# Substitutions in a minibinder against a bacterial DUF4145 domain-containing protein

Target, a bacterial DUF4145 domain-containing protein: MTNKVQQRFNDLKEFSDRVSSSSHTVHSQYTGSDTYVDSELLLQWLTKTENLIVSVCGENSTYFEAFTEAKKISSFETNQSVFNRLKSIFTAIKEDYENGYLVSYKSLIQADLFDSELEQAKELLTSGYTTAAAVIAGTVLETSLRELCERSSIPKGKMDKMNADLAKHGVYNSIQQKAITAMAGIRNSAAHGKVDEFIKDDVTNMISNIESFLIKHLN

Starting binder: MSAKEQYKKLVEEFEENSDSMSPEEKLDHYKKIRRYLVEIVYQGGDDAFTEEMFEAFDKVAYDVF

The two are predicted to dock like this:
Amino acid sequence: MTNKVQQRFNDLKEFSDRVSSSSHTVHSQYTGSDTYVDSELLLQWLTKTENLIVSVCGENSTYFEAFTEAKKISSFETNQSVFNRLKSIFTAIKEDYENGYLVSYKSLIQADLFDSELEQAKELLTSGYTTAAAVIAGTVLETSLRELCERSSIPKGKMDKMNADLAKHGVYNSIQQKAITAMAGIRNSAAHGKVDEFIKDDVTNMISNIESFLIKHLN
Amino acid sequence: MSAKEQYKKLVEEFEENSDSMSPEEKLDHYKKIRRYLVEIVYQGGDDAFTEEMFEAFDKVAYDVF
Repeated sequence: MTNKVQQRFNDLKEFSDRVSSSSHTVHSQYTGSDTYVDSELLLQWLTKTENLIVSVCGENSTYFEAFTEAKKISSFETNQSVFNRLKSIFTAIKEDYENGYLVSYKSLIQADLFDSELEQAKELLTSGYTTAAAVIAGTVLETSLRELCERSSIPKGKMDKMNADLAKHGVYNSIQQKAITAMAGIRNSAAHGKVDEFIKDDVTNMISNIESFLIKHLN
Repeated sequence: MSAKEQYKKLVEEFEENSDSMSPEEKLDHYKKIRRYLVEIVYQGGDDAFTEEMFEAFDKVAYDVF
């Protein structure tokens, strides 16, 4: 089954074809020929498409800005040309969504998610649940390494490999690489129930180090 | 239904349906799964959440992030 967002893109593509099919030419002996689409269909399609763009890309995206500008009609054009511009922008957004290229919106969601996950880890740690705190913090660390690899055109993989490759490519130095290796060790010990291999202070320092790492490298 | 049963159900739903989920739907599922992880830990402590459950959590996070 196609997911809800992909289905909405597909439905609006089909709707755009209905708008295109409403195209008709009006002939005037004074102004020549002008081409129009059905204005009610265009308004319905536009309203639904704008909602989807905001939902997927956000109100502050360049996609939403471009769509908003493209809605503006001049006295030298018809609603056919406005529709053509809007459909082109919609098509570009649909292709970028399907290919996973909506990086700026993804990056904003990831930043908010990292903050909320580290706050959860701190709450667990304060409540005495050191093992769970270490696992959640370790998930943030591994995910941040995957994002850095993607930004640096380094293949994603196992955490040890990504860490070594990021240091080799100069994204960070060998001191940072060793710190990440130690934090990965804490997370692995926690996940395997080896609770005698770390203490609460180790996880406190781990969370603090991850916060500093995110600020330095992913902000 | 218990927090563990809710966790298992959500993980199974994610594994079964993730290929058809949007990025937003995946994120919503992840947040629910993490919420139940936390609830399990608060109810039963660190020992209540098994290595198998941590591994499942990591697989969901890997797909989502």

All structures were predicted, and every change in binding was computed from them rather than measured.

## The binder's loop at position 46 and its C-terminal end

The first mutant of the starting template was S22N+D46F. Binder S22 had only grazed the target's V5, whereas D46, in a loop, had rested against target Y129 and T131 and hydrogen-bonded to the T131 side chain and the backbone of T130, T131 and A132. The result was a large predicted loss. The mutant could not be placed reliably on the target. Target T130 to A132 begin a helix, where exposed backbone NH groups suit a carboxylate, and a phenyl ring probably could not fill that role.

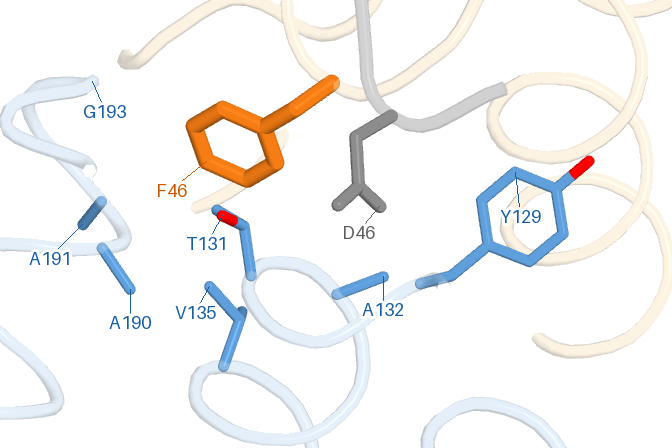
Binder D46F near target Y129, T131 and A132, with the old side chain in gray, the new one in orange and target residues in blue. The close-ups each come from a single predicted structure, whose polar contacts are dashed; some don't hold up in repeat predictions, and the text doesn't count them.

F54V+F65S replaced two aromatic residues. Binder F54 had lain against target T131, V135 and A191, and the terminal F65 against target L113, F114 and T143, with a backbone hydrogen bond to Q110. Predicted binding was about the same, so the template stayed. V54 still reached target V135, while S65 made only glancing contacts. New interactions, binder K31 with target D112 and binder Y62 with target K156, may have offset the lost packing.

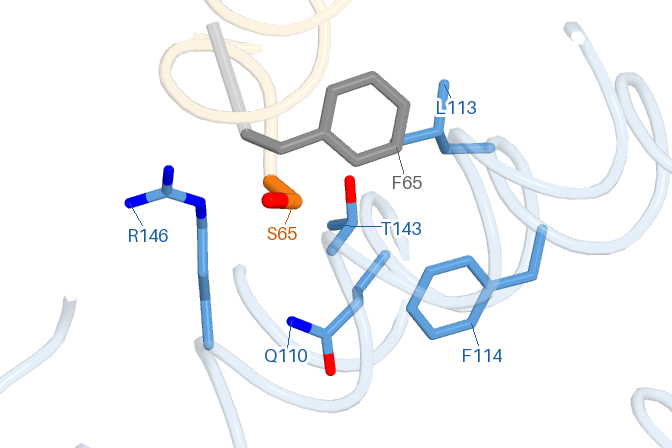
Binder F65S with target Q110, L113, F114 and T143.

In D46T+F65V, the aspartate at the target's helix start changed together with the ring beside target L113 and F114. This mutant was predicted to bind worse. T46 touched target T131 without the former hydrogen bonds, while V65 retained contact with target L113 and T143. The loop substitution seemed the likelier cause, though it was not isolated.

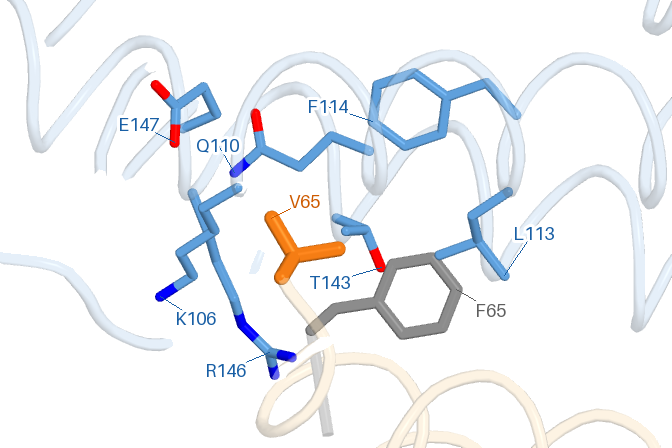
Binder F65V among target K106, Q110, L113 and T143.

L27I+Y62R altered a leucine in binder helix 2 that touched target L113 and a tyrosine in helix 3 that leaned on target R146. A predicted gain made this the new template. I27 kept the leucine's contact, and R62 formed a salt bridge with target E142. That pairing plausibly outweighed the cost of bringing a positive charge close to target R146, although I27 may also have contributed.

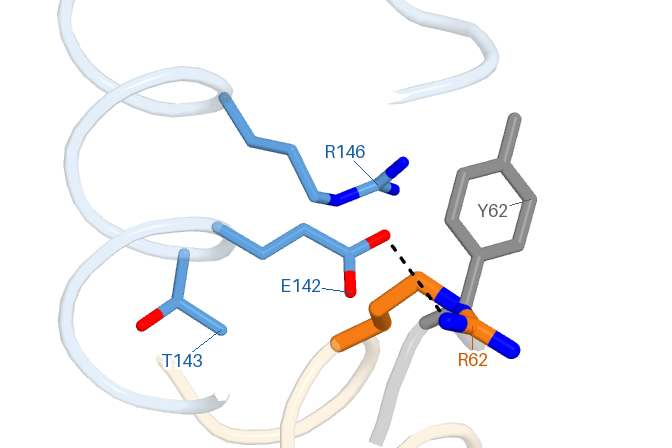
Binder Y62R beside target E142, T143 and R146.

## Binder helix 2 and its flanking loops

S22T+D46I changed both loops: S22 had brushed target E59, and D46 had been bonded to the backbone of target T131 and A132. The pair gave a predicted loss and was dropped. T22 found no lasting partner, I46 merely touched target T131, and the binder shifted, losing some helix 2 packing against target E117, Q120 and Y129. The aspartate's hydrogen bonds may have helped position that helix.

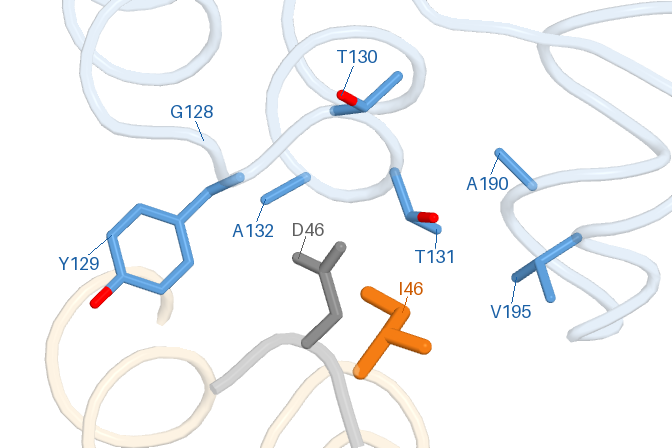
Binder D46I with target Y129, T130, T131 and A132.

E24Q+D46N turned two acids into amides. Binder E24 had hydrogen-bonded to target N60, and D46 to the helix start around target T131. Binding was predicted to be worse. Q24 only skimmed target Y105, and N46 had no persistent contact. Since asparagine is about the size of aspartate, charge may have mattered in this template, though the effect of E24Q could not be separated.

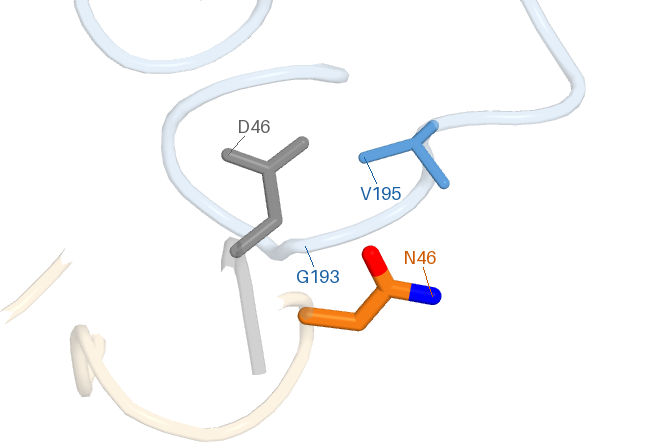
Binder D46N with target G193 and V195, the old binder laid onto the new pose.

Next came I27Q+R34V. Binder I27 had touched target L113, while R34 had made a salt bridge with target E117 and a hydrogen bond to Q120. The outcome was a predicted loss. Q27 lay against target I109 and L113, and V34 still touched target E117 but could form neither polar interaction. Removing the arginine's long, charged side chain was the more likely cause.

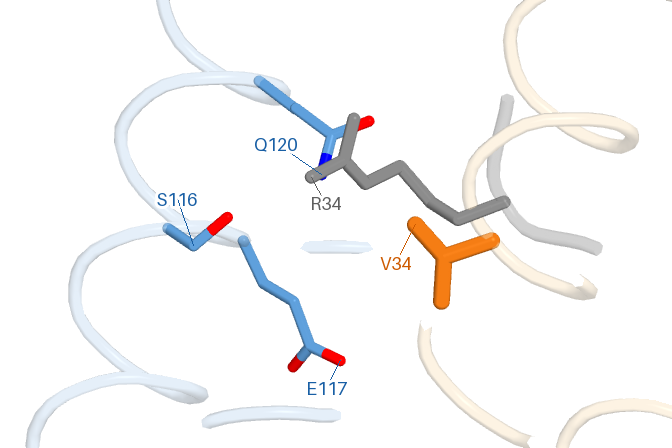
Binder R34V facing target S116, E117 and Q120.

## Contacts around target Y105 and V135

E24K+D58I removed two negative charges. Binder E24 had bonded to target N60; D58 had hydrogen-bonded to target T139 and paired with R187, but also sat near the target's acidic E142. The predicted gain was large, and the mutant became the template. K24 lay against target N99 and Y105, with a backbone hydrogen bond to N99, and binder S22 and P23 gained contacts around target Y101. I58 packed against target V135 and R187. The wider interface, the added hydrophobic contact and relief of repulsion could each have helped.

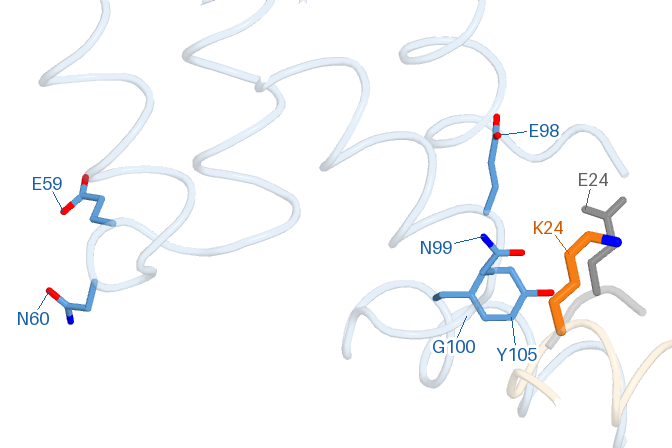
Binder E24K with target N60, N99, G100 and Y105.

D46N+F65L revisited the aspartate bonded to target T130 through A132 and the ring resting on target L113, F114 and T143. Predicted binding hardly moved, and the template was retained. N46 stayed against target Y129 and T131 without the hydrogen bonds, and L65 kept target L113 and T143. The aspartate was therefore not indispensable here, perhaps because the revised interface held the loop in place.

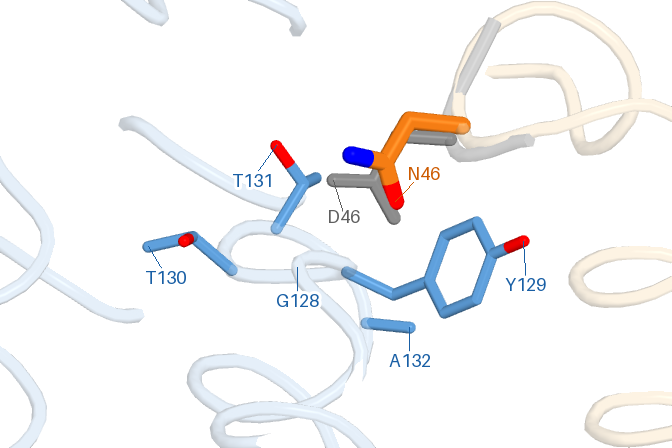
Binder D46N beside target Y129, T130, T131 and A132.

P23E+A61K introduced charges where binder P23 had touched target G100 and Y101, and binder A61 had touched target T139. This mutant was predicted to bind better and was adopted as the template. E23 hydrogen-bonded to the backbone of target Y105 and K106, another helix start suited to a carboxylate. K61 formed a salt bridge with target E117, and binder I27 gained packing against target Y105, K106 and I109. Together these apparently outweighed losses that included the bond from binder R34 to target Q120.

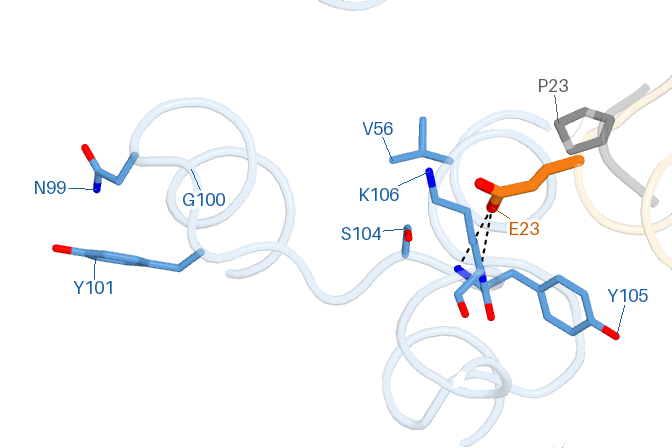
Binder P23E near target G100, Y101, Y105 and K106.

## The patch around target T131, A191 and H192

D46E+F54W enlarged both the acid bonded to target T130 through A132 and the ring seated among target T131, A132, V135 and A191. There was no clear predicted change, and neither substitution was kept. E46 reproduced the aspartate's hydrogen bonds and W54 the phenylalanine's packing, suggesting that both sites had room for a larger side chain of similar chemistry.

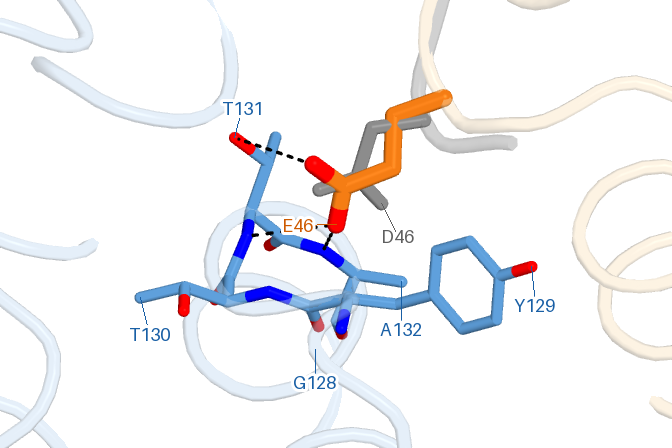
Binder D46E with target Y129, T130, T131 and A132.

D46L+F54L put leucine at the same two sites, the polar helix start and the neighboring patch around target V135. A large predicted loss followed, with no dependable model of the complex to explain it. Because position 54 had accepted both valine and tryptophan in other mutants, suspicion fell mainly on L46, whose side chain cannot accept hydrogen bonds.

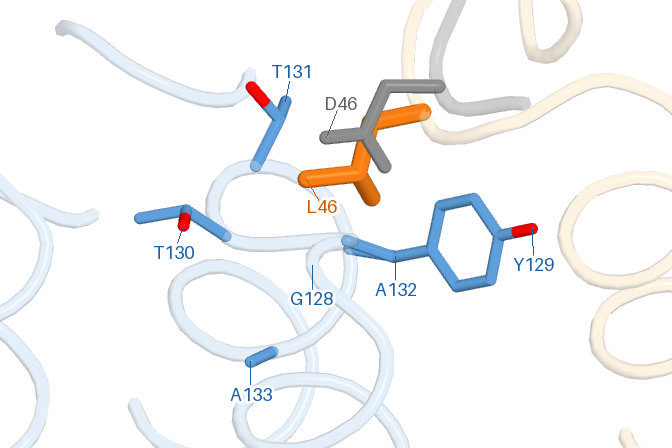
Binder D46L laid onto the template's pose, with target Y129, T130, T131 and A132.

In E51P+F54W, the glutamate hydrogen-bonded to target H192 was replaced along with the ring beside target V135 and A191. The mutant was predicted to bind about as well as the template, which remained in place. P51 touched target H192 without the bond, and W54 kept the ring's contacts. Proline may have been tolerated because it lay early in binder helix 3.

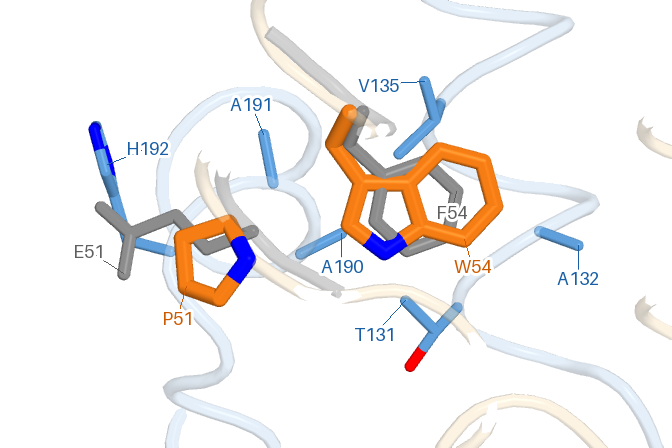
Binder E51P+F54W with target T131, V135, A191 and H192.

E51Q+F54Y again changed the partner of target H192 and the ring over target A132 and V135. It brought neither a clear predicted gain nor a loss, and was not carried forward. Q51 kept only packing against target H192, while Y54 added a hydrogen bond to the backbone of target A132. Either these changes cancelled or, as the proline mutant also suggested, individual hydrogen bonds here counted for little.

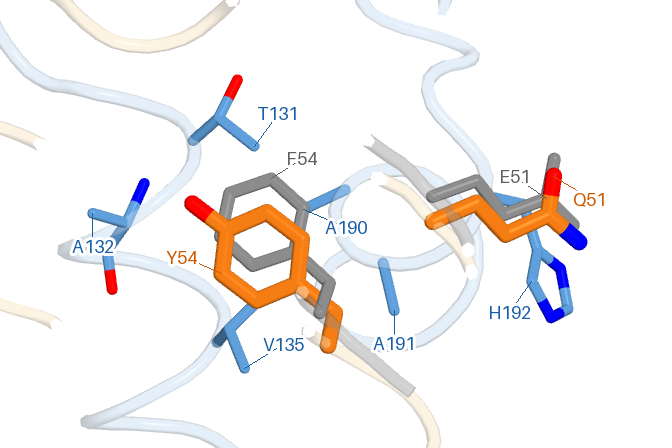
Binder E51Q+F54Y with target A132, V135, A191 and H192.

## Flanking contacts of binder helices 2 and 3

D28E+F65Y combined a position without a regular target partner and the terminal ring, which had lain against target K106, L113 and T143. Predicted binding was essentially unchanged, and the template stood. E28 likewise found no partner, and Y65 settled against target K106 and I109. The binder's terminus seemed able to adopt several comparable arrangements.

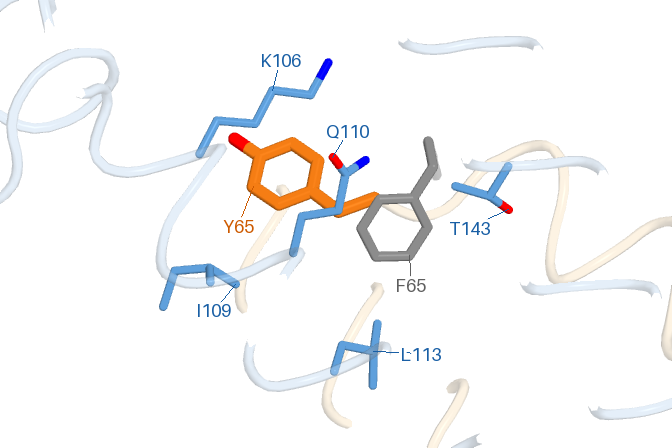
Binder F65Y among target K106, I109, L113 and T143.

V41M+G45V added bulk just before binder D46. V41 had contacted target Y129 and A132, and G45 had lightly touched target Y129. The pair was predicted to bind worse. M41 kept the valine's partners and V45 made no stable contact, but binder D46 lost its packing against target Y129 and its bond to the T130 backbone. Crowding by methionine or loss of glycine's flexibility could have disturbed the loop.

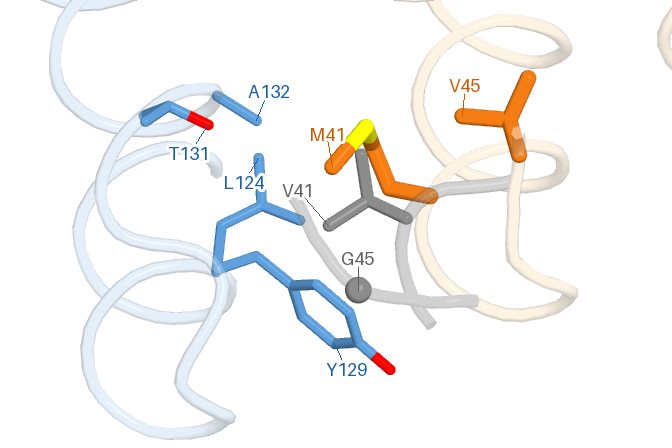
Binder V41M+G45V near target L124, Y129, T131 and A132.

E55K+F57L changed a glutamate hydrogen-bonded to target H192 and a ring lying against target I136 and T139. This produced a predicted loss. K55 scarcely reached target H192, and L57 only grazed target V135 and I136. Either weakened contact could have been responsible, and new contacts from binder K61 to target T139 and T143 apparently did not compensate.

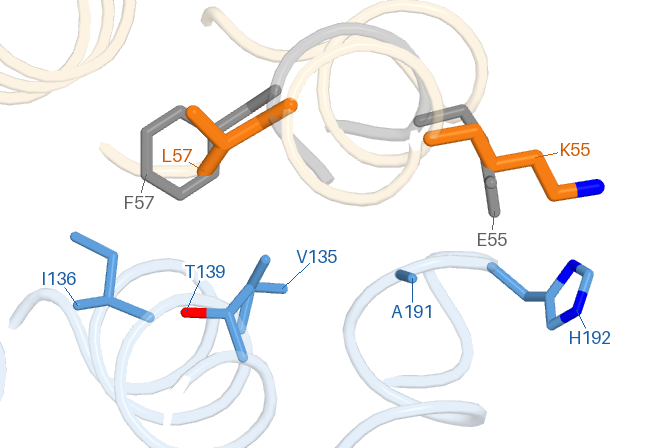
Binder E55K+F57L with target V135, I136, T139 and H192.

## The whole interface

The best design carried P23E+E24K+L27I+D58I+A61K+Y62R. It had a confidently modelled interface and was predicted to bind far better than the starting binder.

Its sequence: MSAKEQYKKLVEEFEENSDSMSEKEKIDHYKKIRRYLVEIVYQGGDDAFTEEMFEAFIKVKRDVF

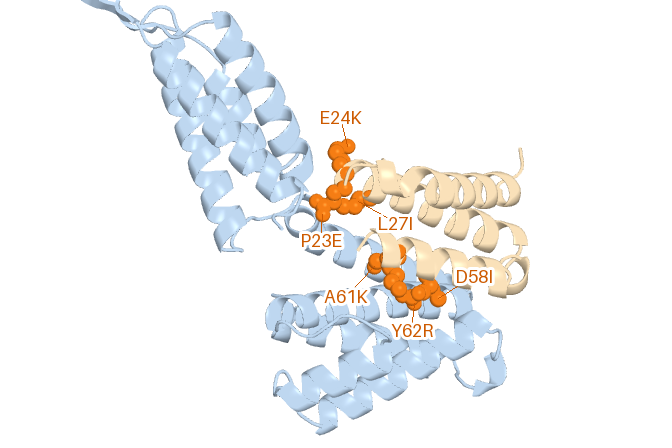
The final complex, with the target in pale blue, the binder in pale orange and side chains that differ from the start as orange spheres.

The predictions favored acidic side chains at the target's helix starts: aspartate or glutamate at binder position 46 for target T130 to A132, and glutamate at binder 23 for target Y105 and K106. They also favored long, positive side chains opposite the target's acids, with binder R34 and K61 at target E117 and binder R62 at target E142. Packing came from binder K24 and I27 near target Y105, binder V38, V41 and Y42 around target L124 and Y129, and the hydrophobic binder F54, F57 and I58 along target V135 to T139. Because substitutions came in pairs, these individual preferences remained inferences.

Binder positions 51, 54 and 65 accepted several replacements without a predicted gain. The predictions disfavored hydrophobic residues or threonine at binder 46, where asparagine was tolerated in only one of two settings. They also argued against the pairs that added bulk at binder 41 and 45, removed R34 along with I27, or shrank F57 while reversing the charge of E55.